Biochemist: What are the two sequences?

Structural biologist: The target is a DUF4062 domain-containing protein from Clostridia, possibly just one domain of it: MPKRITVYDVLISCPSDVGEYIDSIKRGVYRFNSTHGEYRGIILRTKYWKDDSFAQSGGKAQELLNQQIVETSDLAIAVFWTKFGEPTAHFASGTEEEIETMILKGKQVFLYFLDKPVSPSMMNSREYKKIANFKKKYRDKGIYSIVKDERELESRIEDGLIRYFFA

The starting design is a 75-residue minibinder: RTLRAQTSRRFPGKDAERELREALAKYGLSIADLPPSDIKAFKEITLSLYYDEDDDSEYVLIRGSRFAPLIKLRR

Co-folded model of the target and the binder:
Amino acid sequence: MPKRITVYDVLISCPSDVGEYIDSIKRGVYRFNSTHGEYRGIILRTKYWKDDSFAQSGGKAQELLNQQIVETSDLAIAVFWTKFGEPTAHFASGTEEEIETMILKGKQVFLYFLDKPVSPSMMNSREYKKIANFKKKYRDKGIYSIVKDERELESRIEDGLIRYFFA
Amino acid sequence: RTLRAQTSRRFPGKDAERELREALAKYGLSIADLPPSDIKAFKEITLSLYYDEDDDSEYVLIRGSRFAPLIKLRR
Repeated sequence: MPKRITVYDVLISCPSDVGEYIDSIKRGVYRFNSTHGEYRGIILRTKYWKDDSFAQSGGKAQELLNQQIVETSDLAIAVFWTKFGEPTAHFASGTEEEIETMILKGKQVFLYFLDKPVSPSMMNSREYKKIANFKKKYRDKGIYSIVKDERELESRIEDGLIRYFFA
Repeated sequence: RTLRAQTSRRFPGKDAERELREALAKYGLSIADLPPSDIKAFKEITLSLYYDEDDDSEYVLIRGSRFAPLIKLRR
């Protein structure tokens, strides 16, 4: 047990369709803690709005979430699958706003696109076009990864964190 | 933020599962808050308490063989 550890808060940013994969994202982060982080005095903690926000009034929901969890996070993991999300006051989705906010503040963003097969009922050409447009915009800001399922997502998250902190 | 280690607790006896459940309950947690792969071996789970001197926050690190989530405790 190290006498002191440095804690970094990791924002999990995604539209609602990714909700069933949040545990896979967390497992990637927690696996980093166990296999590499703790030994080196680093522990990551996840922040996800469903788990870590609190009831509050006095503003729009996205603005309150920005204050509660986005601005206090040290880095972000963002995941898209079949939906881009609902527009906010200034962005085409809350997830996009969270990514851009982190980048503007000079903080690391890991961006993943989940390419897992879906039923026809989940397919929406407008949402896929929004995702494709965002991929094009993001090329000027960073490199993203495409993962085929939740097991690859978990593994790539752990690997990315290892490379980021200890490369 | 930098946290300072306070105490660490393992569950080595034959009552490891019961004692872990009781220890987690003191922090408002249950076995359901742990990854399923780690709960198979209760004796291999360590709870480590950390303290932030700057704001009096307490944290528990739940360390298993493959997972180590850090949870902020409510004051």

All structures and outcomes here are computed predictions, and none is an experimental measurement.

Biochemist: Where does the binder sit?

Structural biologist: Its first strand pairs with the target's N-terminal stretch, with binder Arg1, Leu3 and Ala5 making backbone hydrogen bonds to target Val7, Ile5 and Lys3. Its fourth strand lies against the target helix bearing Tyr30, Asn33 and Ser34, and its third meets target Glu38, Ile43 and Arg45.

Biochemist: What happens with p.Pro69Ala and p.Leu70Arg in the binder?

Structural biologist: Predicted affinity falls sharply. These fourth-strand residues originally rest on target Tyr30 and on target Val7 and Ile43, respectively, but the mutant has no reliable placement. Arginine probably suits that hydrophobic patch poorly, though either mutation could contribute.

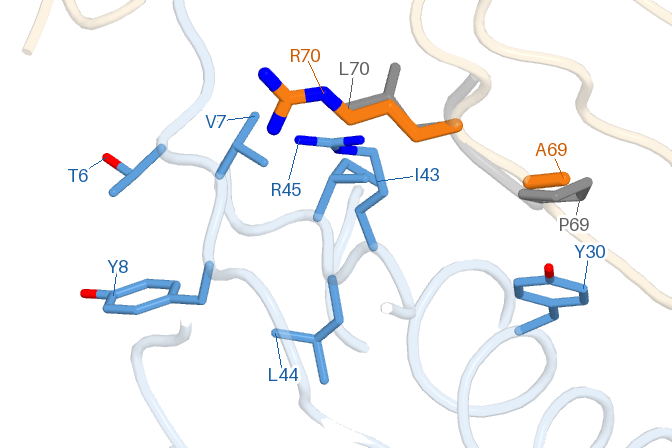
Mutations p.Leu70Arg and p.Pro69Ala overlaid on the parent's pose near target Val7, Tyr30 and Ile43, with old side chains gray, new ones orange and target residues blue. The close-ups each come from a single predicted structure, whose polar contacts are dashed; the text counts only contacts that most of the models share.

Biochemist: And p.Thr7Gly, p.Phe11Val, p.Tyr50Phe and p.Arg66Asn?

Structural biologist: Predicted binding is essentially unchanged, so the parent stays. Binder positions 7 and 11 hardly engage the target, and Phe50 covers target Ile5 as tyrosine does. Asn66 removes a positive loop charge near target Arg27 and Arg31, without net benefit in this combination.

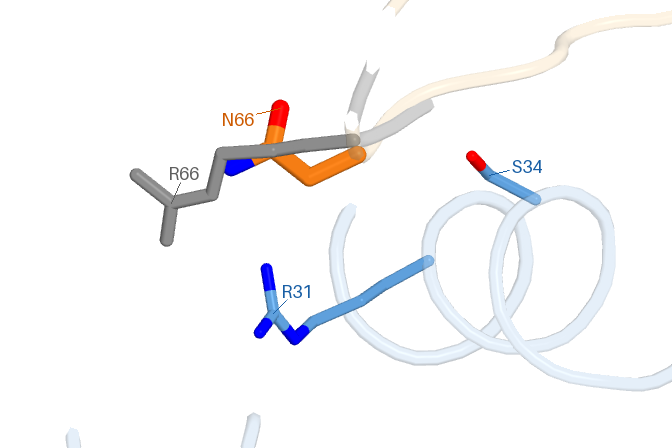
Mutation p.Arg66Asn beside target Arg31 and Ser34.

Biochemist: What about p.Ala5Leu, p.Ser48Leu, p.Tyr50Leu and p.Ala68Glu?

Structural biologist: The modelled interaction gets weaker, and the binder's position becomes uncertain. In the parent, Ala5, Ser48 and Tyr50 face the target's N-terminal stretch, while Ala68 hydrogen-bonds to target Tyr30 and Asn33. Glutamate may crowd that close approach, but four mutations share the result.

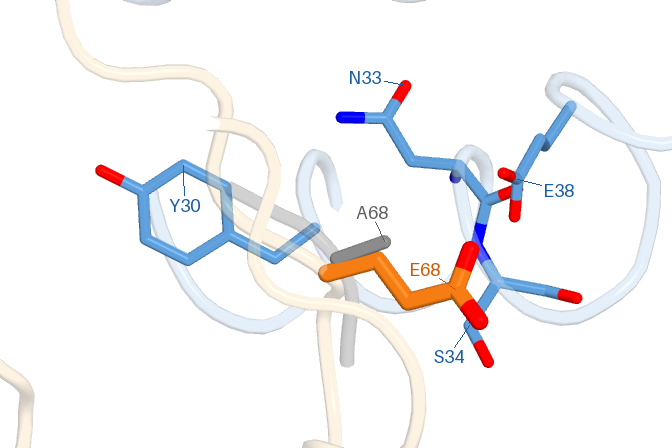
Mutation p.Ala68Glu overlaid on the parent's pose near target Tyr30, Asn33 and Ser34.

Biochemist: How do p.Leu3Phe and p.Ala68Val fare?

Structural biologist: They come out behind in the prediction, with no dependable pose. The parent's Leu3 lies on target Ile5 and Val7, and its Ala68 against target Asn33 and Ser34. Both replacements add bulk beside backbone hydrogen bonds, which could hold the chains apart.

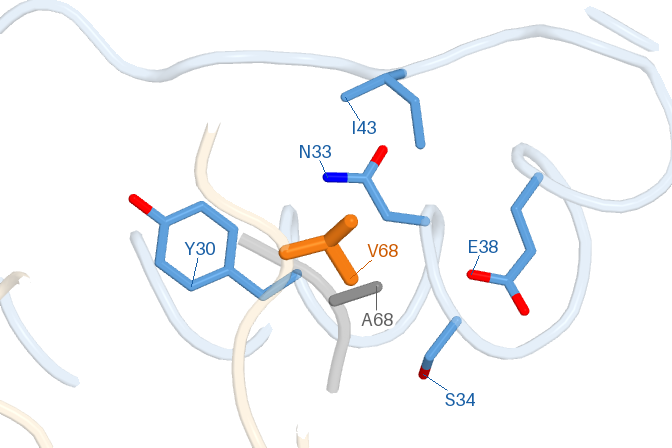
Mutation p.Ala68Val with target Tyr30, Asn33 and Ser34.

Biochemist: Suppose p.Ala5Val accompanies p.Ala68Glu?

Structural biologist: That pair is predicted to weaken binding. Ala5 normally touches target Met1 and Lys3, but again no clear arrangement emerges. Enlarging binder Ala68 is the recurring feature, which suggests limited room against the helix.

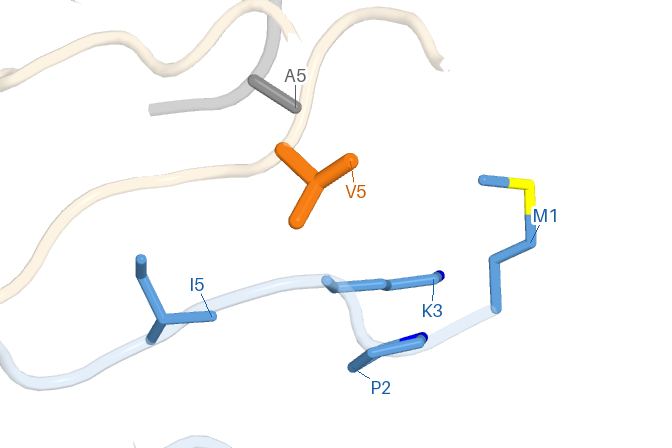
Mutation p.Ala5Val near target Met1, Pro2, Lys3 and Ile5.

Biochemist: What do p.Glu22Ala and p.Pro69Val do?

Structural biologist: Predicted affinity rises greatly, and this design becomes the parent. Binder position 22, in a helix, has no lasting target contact either way. Val69 keeps proline's contact with target Tyr30, and binder Leu70 now also reaches target Ile5, although binder Ser65 loses its hydrogen bond to target Ser34. Valine favors strands and has the backbone NH that proline lacks, so it may settle the fourth strand, but its effect isn't isolated.

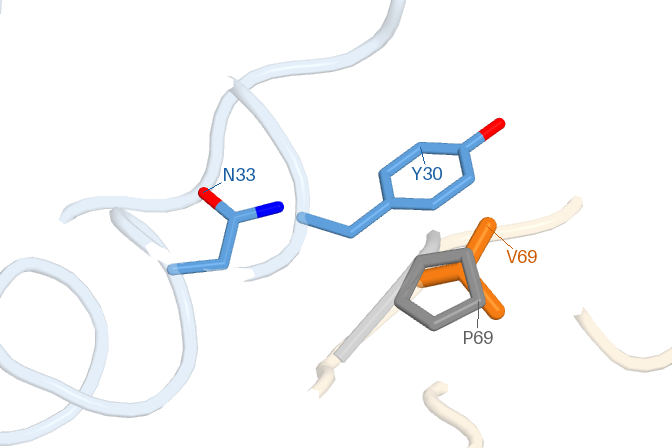
Mutation p.Pro69Val beside target Tyr30 and Asn33.

Biochemist: Then p.Ala5Leu, p.Tyr59Trp, p.Arg66Gly and p.Leu70Ile?

Structural biologist: The modelled interaction gets stronger, and all four carry forward into a new parent. Leu5 stays paired with target Lys3 but leaves target Met1. Trp59 offers target Arg45 a broader aromatic face, and Gly66 removes a like charge near target Arg31. Ile70, another strand-favoring residue, keeps target Val7, Ile43 and Arg45 while giving up Ile5. Any of these could supply the gain.

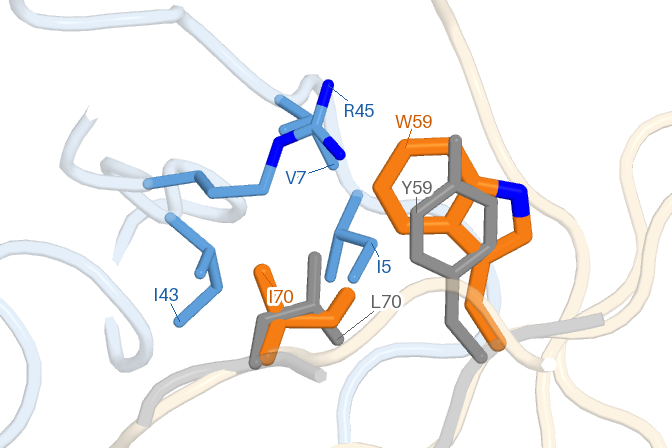
Mutations p.Leu70Ile and p.Tyr59Trp with target Ile5, Val7, Ile43 and Arg45.

Biochemist: What follows from p.Arg4Glu, p.Leu5Gln, p.Pro35Phe and p.Arg63Trp?

Structural biologist: The predicted effect is negative. Binder Glu4 turns a like-charge pairing with target Arg4 into a salt bridge, and Gln5 still holds target Lys3. However, Trp63 loses arginine's salt bridge to target Glu38 and hydrogen bond to target Ser34, while Phe35 loses the loop proline's contact with target Tyr30. Those losses plausibly outweigh the new bridge.

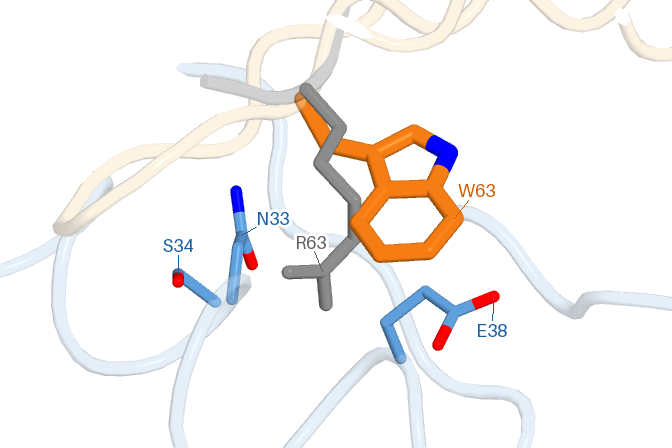
Mutation p.Arg63Trp near target Asn33, Ser34 and Glu38.

Biochemist: How about p.Ala22Arg, p.Trp59Tyr, p.Val69Pro and p.Ile70Leu?

Structural biologist: This design comes out far behind in the prediction. Arg22 stays clear of the target, Tyr59 still meets target Arg45, and Pro69 still meets target Tyr30. Leu70 drops target Arg45, and binder Tyr50 loses the parent's hydrogen bond to the backbone of target Pro2. Such modest changes hardly explain the large fall, so strand geometry may matter.

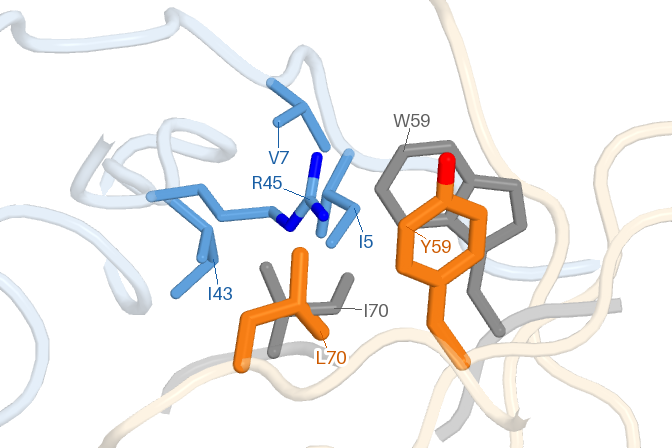
Mutations p.Ile70Leu and p.Trp59Tyr with target Ile5, Val7, Ile43 and Arg45.

Biochemist: And p.Arg1Met, p.Leu3Glu, p.Leu5Ala and p.Leu61His?

Structural biologist: Predicted affinity falls steeply, and the binder finds no convincing position. The mutations hit all three residues that pair with the target strand, plus Leu61, which lies on target Glu38 and Ile43. Polar groups replacing the leucines at 3 and 61 probably spoil hydrophobic packing.

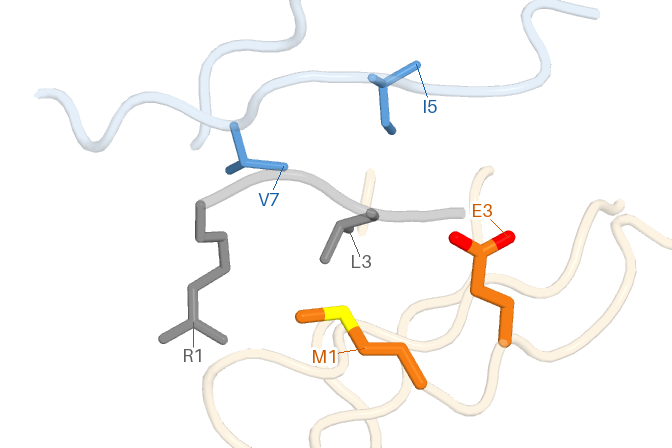
Mutations p.Leu3Glu and p.Arg1Met overlaid on the parent's pose beside target Ile5 and Val7.

Biochemist: What comes of p.Thr2Val, p.Thr46Ser, p.Arg63Asn and p.Val69Ala?

Structural biologist: The modelled interaction gets much weaker. Val2 keeps threonine's contact with target Arg4, and Ser46 gives up only a glancing touch on target Met1. Asn63 hydrogen-bonds to target Glu38 but lacks the salt bridge and the bond to target Ser34, while Ala69 offers target Tyr30 less surface. Those two seem the likeliest causes.

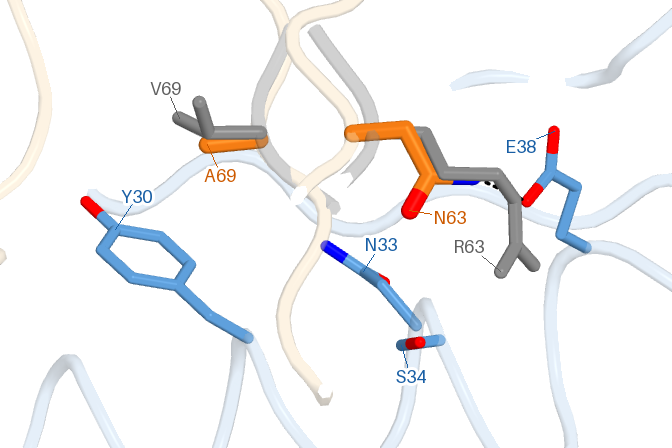
Mutations p.Arg63Asn and p.Val69Ala with target Tyr30, Asn33, Ser34 and Glu38.

Biochemist: What about p.Pro35Met with p.Ile70Leu?

Structural biologist: They are predicted to weaken binding. Met35 leaves target Tyr30, although binder Pro36 picks up that ring along with target Asp23 and Arg27. Leu70 trades target Arg45 for Ile5. The loop may need proline's rigidity, or the strand may prefer isoleucine's shape.

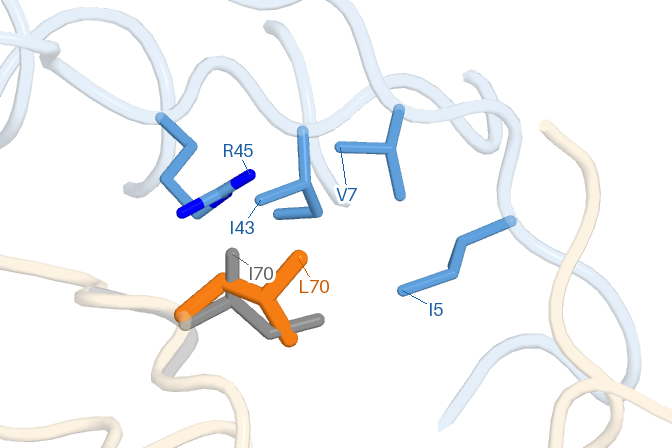
Mutation p.Ile70Leu among target Ile5, Val7, Ile43 and Arg45.

Biochemist: And p.Arg1Glu, p.Arg4Ala, p.Tyr50Glu and p.Arg63Gly?

Structural biologist: The predicted effect is strongly negative, with no trustworthy pose. Ala4 removes a like charge near target Arg4, and Glu1 alters the residue paired with target Val7. More suspect are Glu50, which replaces the ring covering target Ile5 with a charge, and Gly63, which cannot bridge to target Glu38.

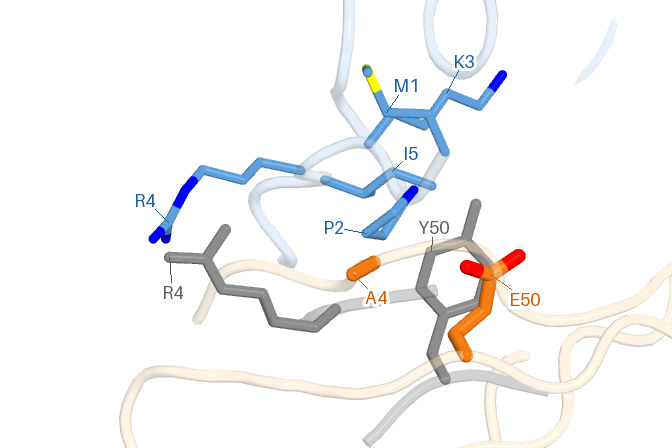
Mutations p.Tyr50Glu and p.Arg4Ala overlaid on the parent's pose along target Met1 to Ile5.

Biochemist: What do p.Leu3Glu and p.Leu5Ala do as a pair?

Structural biologist: Predicted affinity falls a long way. The strand pairing slips by two residues: Glu3 now partners target Lys3 instead of Ile5, binder Arg1 moves from target Val7 to Ile5, and Ala5 disengages. Since the starting design holds its register with Ala5, glutamate is the likelier cause, presumably avoiding the hydrophobic patch in favor of the lysine.

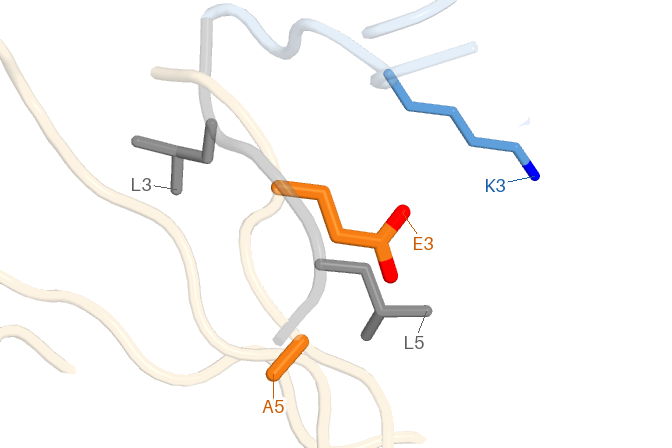
Mutations p.Leu3Glu and p.Leu5Ala near target Lys3, with the parent overlaid on the new pose.

Biochemist: How do p.Tyr50Ile and p.Ala68Trp turn out?

Structural biologist: They come out well behind in the prediction, leaving the pose unresolved. Isoleucine lacks both the ring that covers target Ile5 and the hydroxyl available to target Pro2. Tryptophan is probably too large where alanine nestles against target Asn33 and Ser34.

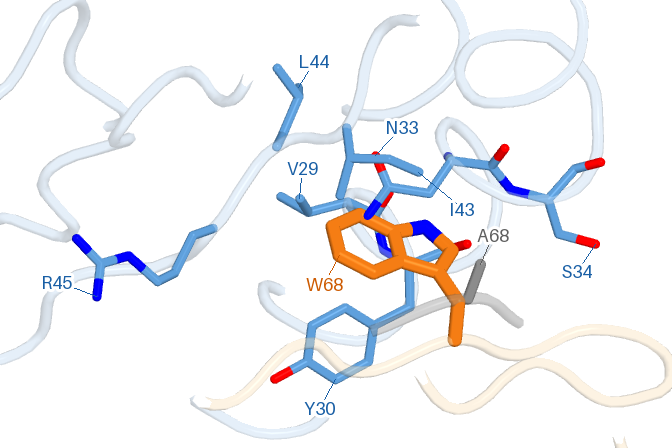
Mutation p.Ala68Trp overlaid on the parent's pose near target Tyr30, Asn33, Ser34 and Ile43.

Biochemist: What about p.Arg1Gly, p.Leu3Phe, p.Leu61Met and p.Phe67Tyr?

Structural biologist: The modelled interaction gets far weaker, and no placement is credible. Glycine may loosen the strand end paired with target Val7, and phenylalanine may fit target Ile5 and Val7 less well than leucine. Met61 alters the side chain lying on target Glu38 and Ile43, whereas the parent's Phe67 only grazes the target helix.

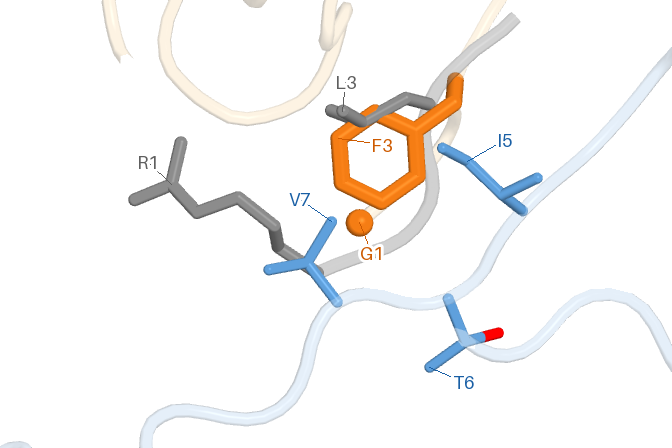
Mutations p.Leu3Phe and p.Arg1Gly overlaid on the parent's pose beside target Ile5, Thr6 and Val7.

Biochemist: And p.Pro35Tyr with p.Ile70Val?

Structural biologist: The predicted effect is negative. Tyr35 keeps target Tyr30, adds target Asp23, Lys26 and Arg27, and hydrogen-bonds to that aspartate's backbone. Val70 touches the same target Val7, Ile43 and Arg45 as isoleucine. The contacts don't explain the decline, though a looser loop or valine's smaller volume might.

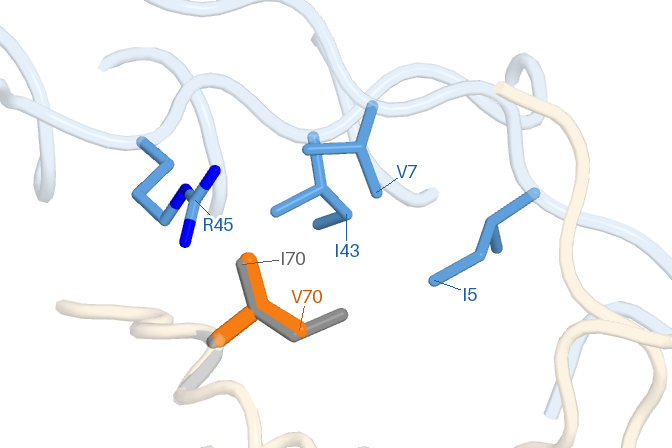
Mutation p.Ile70Val among target Ile5, Val7, Ile43 and Arg45.

Biochemist: Which design is best overall?

Structural biologist: The one combining p.Ala5Leu, p.Glu22Ala, p.Tyr59Trp, p.Arg66Gly, p.Pro69Val and p.Leu70Ile. It has a confidently modelled interface and comes out far ahead of the start in the prediction: RTLRLQTSRRFPGKDAERELRAALAKYGLSIADLPPSDIKAFKEITLSLYYDEDDDSEWVLIRGSGFAVIIKLRR

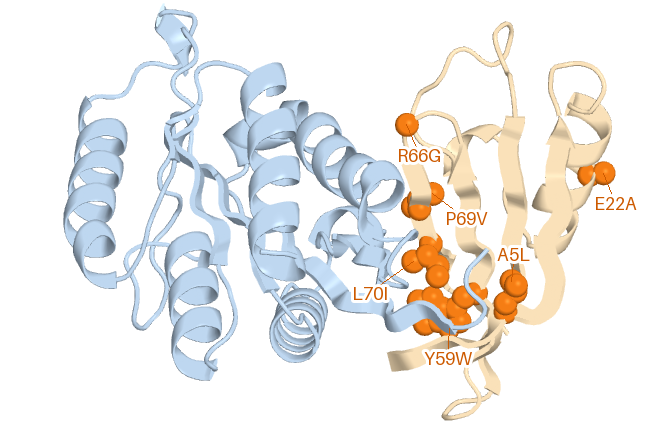
The whole final complex, with the target pale blue, the binder pale orange and side chains that differ from the start as orange spheres.

Biochemist: So what does this target want from a binder?

Structural biologist: The predictions favor a first strand paired with target Lys3, Ile5 and Val7, with binder Leu3 and an aromatic residue at 50 covering the hydrophobic surface. Against the target helix, they favor a small Ala68, with Val69 and the loop's Pro35 on target Tyr30. Between those regions, they favor Ile70 on target Val7 and Ile43, Leu61 on target Ile43, Trp59 on target Arg45, and Arg63 bridging to target Glu38.

Because the mutations come in groups, each preference is an inference. The predictions argue against charges at binder positions 3, 50 and 70, extra bulk at 3 or 68, a return to proline at 69, and replacing Pro35 or Arg63.